Changing a Two-Helix Minibinder Against an MPN Domain, One Variant at a Time

The target is an MPN domain-containing protein from the bacterial phylum Chloroflexota. MPN domains are a widespread family, and some members are metal-dependent proteases that cut ubiquitin-like tags from other proteins.

Target sequence: MLKISKQVGDRLISHALEESPNECCGLLLGQAGNDYPEITEIREITNIVNSPTRYQMDPQEYVNAWQESERRSLDVIACYHSHTRGANRFSETDRRLALENGWIDFPFVLVVLHDKVNPKILAFNVDSSGKVEEITVELI

The site centers on a target helix running from P59 to E70, which offers greasy and aromatic surface (P59, Y62, V63, W66) alongside polar Q60 and Q67 and the negative charge of E70. Around it lie loops carrying Q56, M57, S73, D75, G102, W103, I104 and F106, with F108 on a neighboring strand.

The binder is a 72-residue minibinder with two helices.

Starting binder sequence: QSLEELLEQVEQLIDSMEEDIEKDEESDDDDDDEDEEERRRRRERRRERRMRRIERFKRGGYPQLLNLIRRQ

A model of the two together, with the target as the first chain:
């Protein structure tokens, strides 16, 4: 289970809607040392490819977010991106990139906007064998 | 910002994360009720978490940042 503050959940949806039809992305910060990780902060990061089907975080903003997490003793809990036109699930492309980049045993949060009236926040983990498992999201 | 400045920031960040590991190993536990083996296991768990954090930073960037780090 992945706990996300309601404020961050609202901001995730808003960020995805503001950038639509392009994908948005960023990092989610909080407390990893509990039984269930709690996400309390969001760091929106520019998608440098400006695409409705792909995302790539701005490298400087990525480093800035990690520097801030170090300064404030926050954990980087998850990364996120949005799907504006693709599947309502973690795609094969997402899975392959996670494996190639070594982003394994680390939550991915997906904001799905196929239905902009009913956006969804989903979460996934990719293990070292490439198995994708959905993580239950609880807005708190 | 230039690529060289970004690489410097990456190196400084990794150094800072590695220094935090060293500081944790130097810190004493004020609670003397724990035995030595339990304290050792706690230190090992903290070390493992911080090492995983460094690896996540190095590997967590999308392809562009990952290529930058690999050239180091």
């Amino acid at each position: 289970m992945l706990k996300i503050s309601k404020q961050v959940g609202d901001r995730l949806i808003s960020h995805a809607l503001e950038e639509s039809p392009n994908e948005c992305c960023g990092l989610l910060l909080g407390q990893a040392g509990n039984d269930y990780p709690e996400i309390t902060e969001i760091r929106e990061i520019t998608n440098i490819v400006n695409s409705p089907t792909r995302y790539q975080m701005d490298p400087q903003e990525y480093v800035n977010a990690w520097q801030e997490s170090e300064r404030r003793s926050l954990d980087v809990i998850a990364c996120y991106h949005s799907h504006t036109r693709g599947a309502n699930r973690f795609s094969e492309t997402d899975r392959r990139l996670a494996l190639e980049n070594g982003w394994i045993d680390f939550p991915f949060v997906l904001v799905v906007l196929h239905d902009k009236v009913n956006p969804k926040i989903l979460a996934f983990n990719v293990d070292s064998s490439g198995k994708v498992e959905e993580i239950t999201v609880e807005l708190i | 910002q230039s690529l060289e400045e970004l690489l410097e920031q990456v190196e400084q960040l990794i150094d800072s994360m590695e220094e935090d590991i060293e500081k944790d190993e130097e810190s004493d536990d004020d609670d003397d009720d724990e035995d030595e083996e339990e304290r050792r296991r706690r230190r090992e768990r903290r070390r493992e978490r911080r090492m995983r954090r460094i690896e996540r930073f190095k590997r967590g960037g999308y392809p562009q940042l990952l290529n930058l780090i690999r050239r180091q």

In the starting model, the binder's helix 1 lays L6, L13 and M17 along the target helix. Helix 2 adds F57 and L65 against the same helix, while R53 pairs with the target's E70. Each variant below is made from the parent sequence, meaning the best design so far, and is compared with it. Structures and binding changes alike are computed predictions; no measurement has confirmed them.

Is D20G expected to be affinity-enhancing or affinity-reducing? Expected to be neither, so the parent sequence stays as it is. D20 sits on helix 1 with its negative charge near the target's E70, which is also negative. Glycine removes that clash of charges but makes no lasting contact of its own, and R56 on helix 2 loses its contact with the target's W66. Perhaps the relief is offset because glycine tends to loosen a helix.

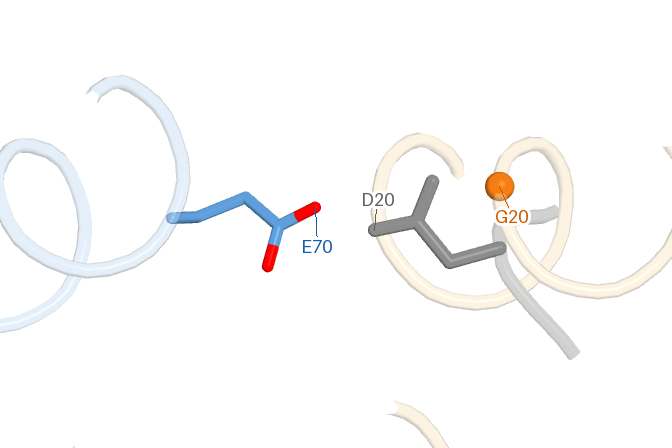
Close-up of D20G, with the old side chain in gray, the new one in orange and the target's E70 in blue. Throughout, dashed lines are the polar contacts of just the one model drawn; a bond that most other predictions lack is treated as absent in the text.

Does L13P damage binding to the target? It does; binding is predicted to suffer badly, and the mutation is dropped. In the parent sequence, L13 lies midway along helix 1 and rests against the target's W66, Q67 and E70. With proline there, the model no longer places the binder reliably. The likely reason is that proline disrupts helices, so the damage may reach well beyond one side chain.

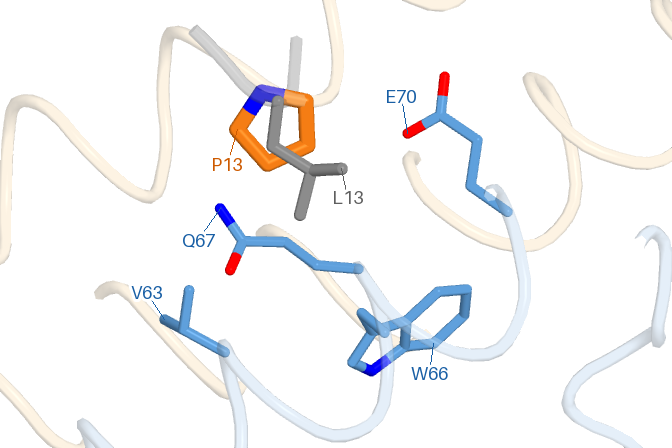
Close-up of L13P, showing the target's V63, W66, Q67 and E70.

Would L6Y, M17Q, R53H and F57Q together strengthen how the binder grips the target? No, the grip is predicted to be far weaker, and the parent sequence is kept. Before the change, L6 and M17 on helix 1 and F57 on helix 2 cover greasy parts of the target helix, while R53 forms a salt bridge with E70. Afterward the binder has no dependable placement. Swapping M17 and F57 for polar glutamines probably costs greasy contact, but the four mutations cannot be told apart.

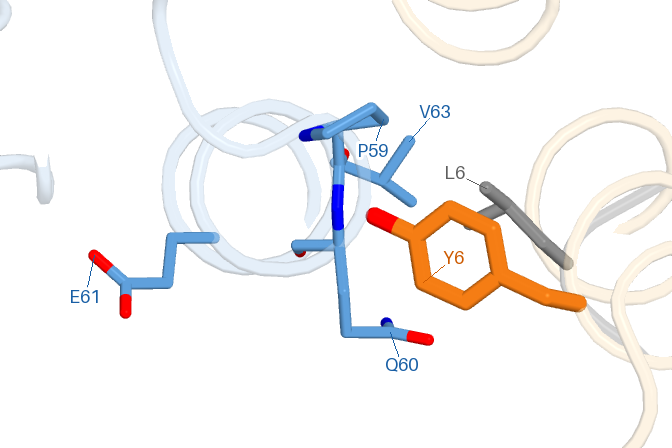
Close-up of L6Y, with the variant laid onto the earlier design's pose and the target's P59, Q60, E61 and V63 drawn.

Is the set Q1M, L6D, Q9N and R53L expected to be affinity-enhancing or affinity-reducing? Expected to be strongly reducing, so none of it is carried forward. Q1 and Q9 both meet the target's Q60, Q9 through a hydrogen bond; L6 nestles against P59, Q60 and V63; R53 pairs with E70. The variant's placement cannot be trusted, so its new contacts can't be read. A plausible contribution is that L6D puts a charge on greasy surface, though no single mutation is isolated.

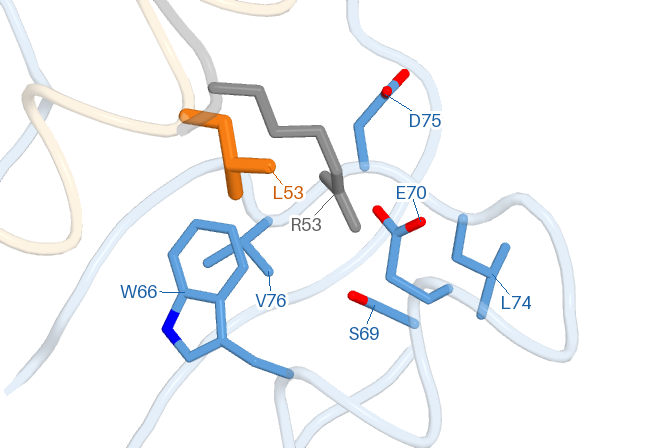
Close-up of R53L, with the variant laid onto the earlier design's pose and the target's W66, S69, E70, L74, D75 and V76 drawn.

Do R50M and G60V, made together on helix 2, damage binding to the target? They don't; binding is predicted to improve, and both join the parent sequence. Residue 50 has no lasting target contact before or after. G60 only grazes the target's Y62 and W103, whereas V60 presses against F106. Nearby, R53 trades its salt bridge with E70 for one with D75 and gains a hydrogen bond to the backbone of S73. The added greasy contact at V60 may help, but the pair was not separated.

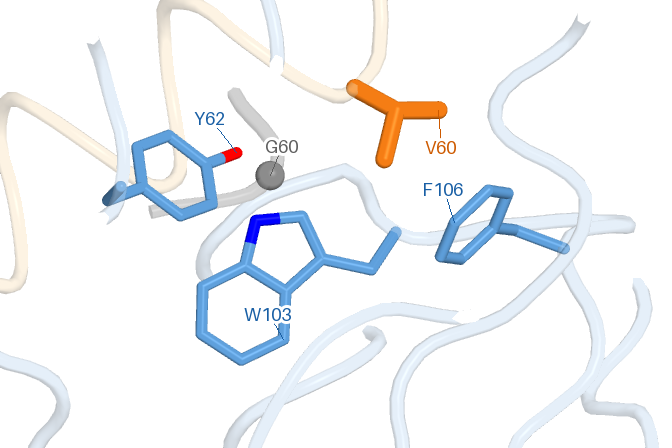
Close-up of G60V, showing the target's Y62, W103 and F106.

Would L65Y strengthen how the binder grips the target? No, it is predicted to weaken the grip, and L65 stays. This helix 2 residue touches the target's P59, Y62 and V63, and tyrosine touches the same three. Elsewhere, I69 gains contact with P59 while L6 loses V63. These contacts don't clearly explain the loss; the extra polar hydroxyl may sit poorly in a greasy spot.

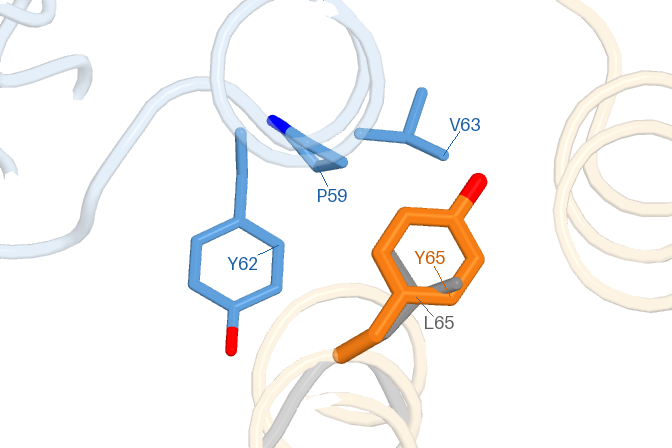
Close-up of L65Y, showing the target's P59, Y62 and V63.

Is L6K with D20E expected to be affinity-enhancing or affinity-reducing? Expected to be strongly reducing, and the parent sequence is unchanged. Both positions are on helix 1: L6 covers P59, Q60 and V63, and D20 sits near the like-charged E70. The model loses its reliable placement. Lysine brings a charge to a greasy contact, while glutamate keeps the unfavorable negative charge, so either could contribute.

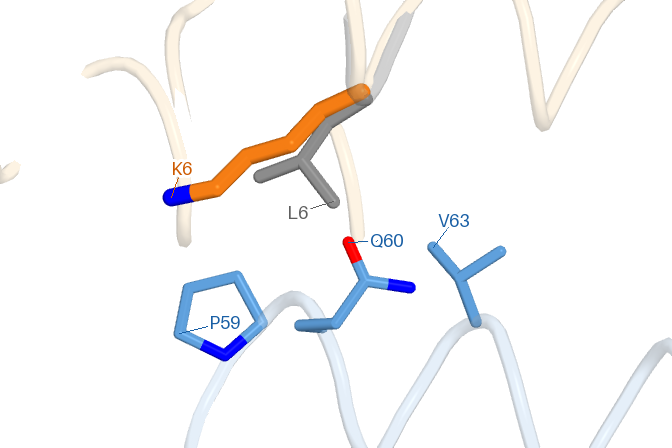
Close-up of L6K, showing the target's P59, Q60 and V63.

Does R59F damage binding to the target? It does; binding is predicted to suffer, and R59 is retained. On helix 2 of the parent sequence, the R59 side chain hydrogen-bonds to the backbone of the target's I104. Phenylalanine cannot replace that bond and merely brushes G102. Losing the polar contact without gaining a solid greasy one is a reasonable explanation.

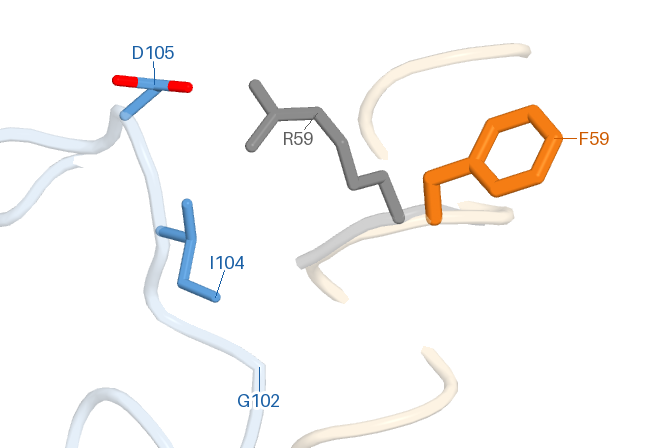
Close-up of R59F, showing the target's G102, I104 and D105.

Would Q64M strengthen how the binder grips the target? Yes, it is predicted to strengthen binding, and M64 enters the parent sequence. Q64, on helix 2, hydrogen-bonds to the target's Y62 and lies against Y62 and W103. Methionine gives up the hydrogen bond but keeps both neighbors and reaches F106 and F108 as well. In this aromatic setting, a greasy side chain seems to suit better than a polar one.

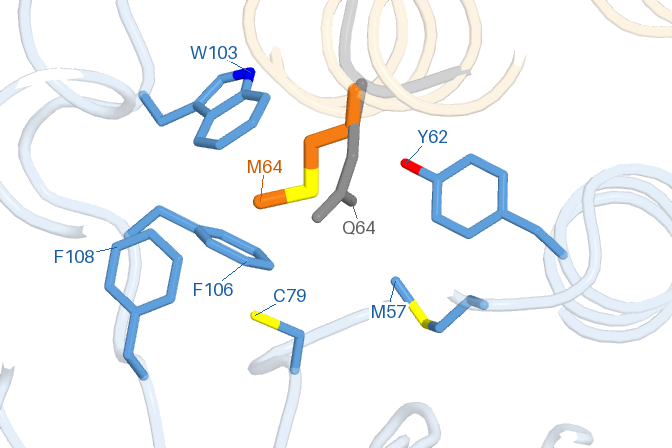
Close-up of Q64M, showing the target's M57, Y62, C79, W103, F106 and F108.

Is R59M with L65N expected to be affinity-enhancing or affinity-reducing? Expected to be strongly reducing, so neither mutation is kept. M59 touches G102 but loses the hydrogen bond to the backbone of I104. N65 leaves P59, Y62 and V63 and only skims Q56. The whole binder also shifts: M17 and R53 gain W66, while R53 gives up its contacts with S73. Polar asparagine is probably a poor stand-in for leucine here, but the two changes are not separated.

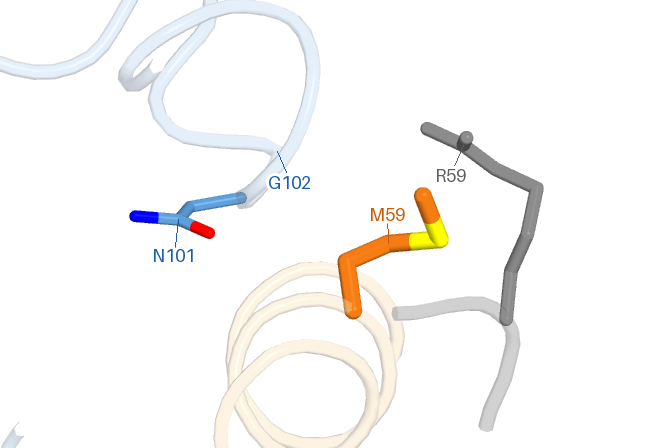
Close-up of R59M, with the old binder laid onto the new pose and the target's N101 and G102 drawn.

Do L6K and L13I, both on helix 1, damage binding to the target? They do; binding is predicted to suffer badly, and the parent sequence stands. K6 only grazes P59, where L6 also covered Q60 and V63. I13 meets Q67 but loses W66 and E70. On helix 2, M64 moves from F108 toward M57, and R53 drops its hydrogen bond to S73. Charged lysine probably fits the greasy patch poorly, though L13I may share the blame.

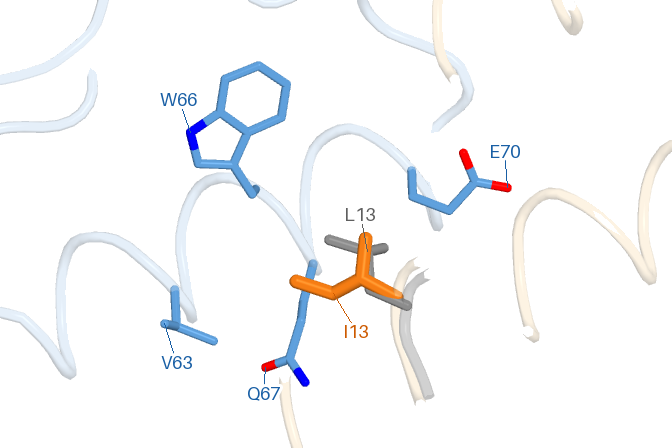
Close-up of L13I, showing the target's V63, W66, Q67 and E70.

Would R53E strengthen how the binder grips the target? No, it is predicted to weaken the grip, and R53 stays. In the parent sequence this helix 2 arginine forms a salt bridge with D75 and a hydrogen bond to the backbone of S73. Glutamate instead brings a negative charge close to D75. Replacing attraction with repulsion is the likely cause, since this is the only mutation, although M64 also loses F108.

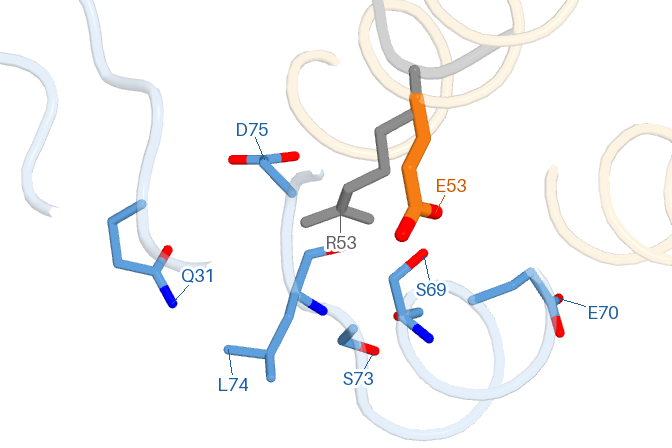
Close-up of R53E, showing the target's Q31, S69, E70, S73, L74 and D75.

Is L13F with R59I expected to be affinity-enhancing or affinity-reducing? Expected to be neither, and the parent sequence is not changed. F13 holds W66 and E70 and adds Q67, and Q9 gains hydrogen bonds to N64 and Q67. Against that, I59 has no lasting contact in place of the bond to I104, and R53 loses its salt bridge with D75. Larger greasy contact at 13 may be making up for the polar contacts lost, but the pair cannot show this.

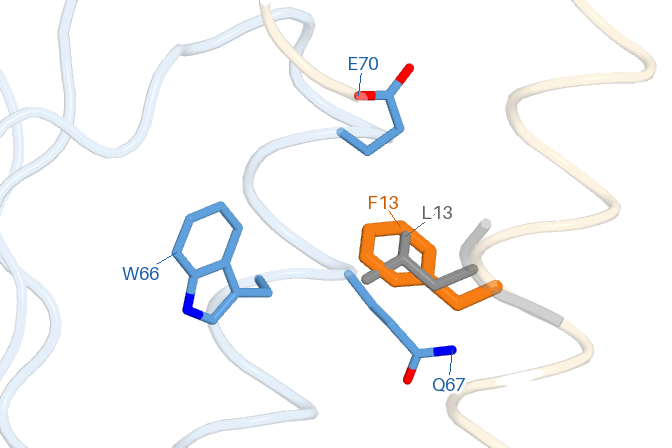
Close-up of L13F, showing the target's W66, Q67 and E70.

Does the set L6I, R53K, R59Y and L65F damage binding to the target? It does; binding is predicted to suffer, and all four mutations are set aside. I6 keeps every contact of L6, and F65 keeps Y62 and V63 but not P59. K53 remains well engaged, with a salt bridge to E70 and hydrogen bonds to the backbones of S69 and L74. Y59 only brushes G102 and W103, so the lost hydrogen bond to I104 may matter, without being proven the cause.

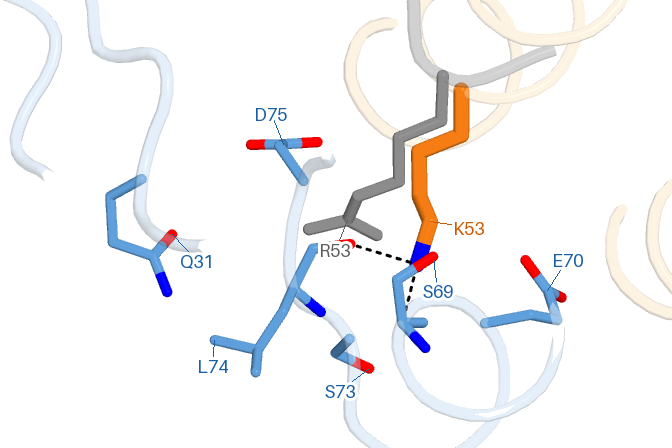
Close-up of R53K, showing the target's Q31, S69, E70, S73, L74 and D75.

Would V10L, L13Y, N67T and L68S together strengthen how the binder grips the target? No, the grip is predicted to be far weaker, and the parent sequence remains. V10 scarcely meets V63, L13 covers W66 and E70, and N67 lies against W103. L68 fills space beside M57, P59 and Y62. The variant has no trustworthy placement. Small, polar serine probably leaves greasy surface uncovered, but the mutations came as a group.

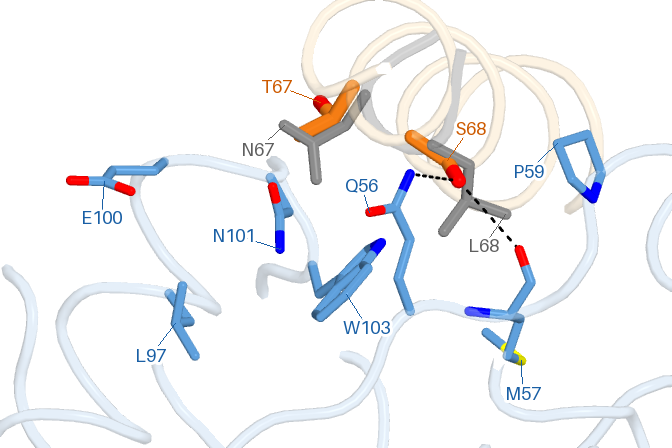
Close-up of L68S and N67T, showing the target's Q56, M57, P59, L97, E100, N101 and W103.

Is the set D20N, L65F, N67E and L68I expected to be affinity-enhancing or affinity-reducing? Expected to be enhancing, and all four mutations are carried forward. N20 hydrogen-bonds to E70, where D20 had sat as a like charge. F65 keeps Y62 and V63, E67 still meets W103, and I68 preserves all of L68's contacts. R52 gains a salt bridge with D75, and R53 regains one with E70. Easing the repulsion at E70 may help, though credit belongs to the set.

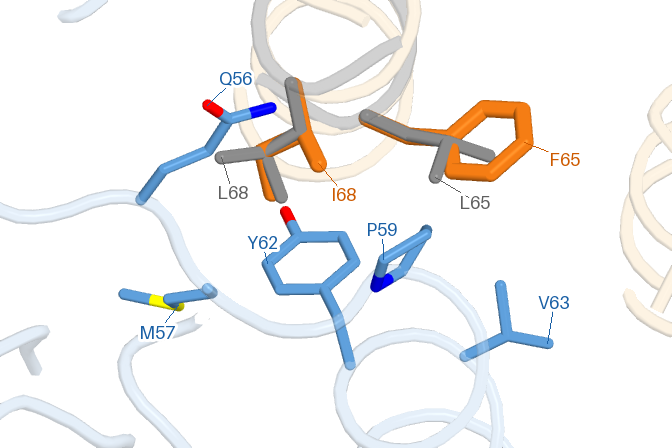
Close-up of L68I and L65F, showing the target's Q56, M57, P59, Y62 and V63.

This last variant is the best design overall, with binding predicted to be far better than the starting binder's. It carries D20N, R50M, G60V, Q64M, L65F, N67E and L68I.

Final binder sequence: QSLEELLEQVEQLIDSMEENIEKDEESDDDDDDEDEEERRRRRERRRERMMRRIERFKRVGYPMFLEIIRRQ

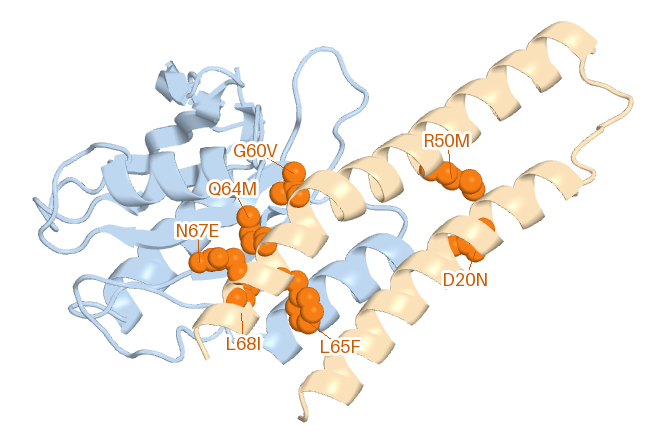
The whole final complex, with the target in pale blue, the binder in pale orange and the side chains that differ from the start as orange spheres.

What does this target want from a binder? The predictions favor greasy side chains along its P59 to W66 face. At position 6 that means leucine: every set containing lysine, aspartate or tyrosine there fares far worse, though always with other changes. Position 13 favors a greasy residue that keeps the helix intact. Leucine serves well, phenylalanine is tolerated in a pair, and proline is to be avoided. Position 65 suits leucine or perhaps phenylalanine, but not tyrosine; asparagine appears only in a much poorer pair. Position 68 holds its contacts as leucine or isoleucine, while serine appears only in a failing set.

Near the target's aromatic W103, F106 and F108, methionine at 64 is the clearest gain, and valine at 60 looks helpful alongside R50M.

Charge needs matching to place. Position 53, near E70 and D75, favors arginine, and glutamate is predicted to hurt. Position 20 also faces E70, so a neutral residue seems safer than an acidic one; asparagine can add a hydrogen bond. Position 59 favors arginine, whose side chain reaches the backbone of I104. Phenylalanine there is predicted to cost binding, and no other replacement tried keeps that bond.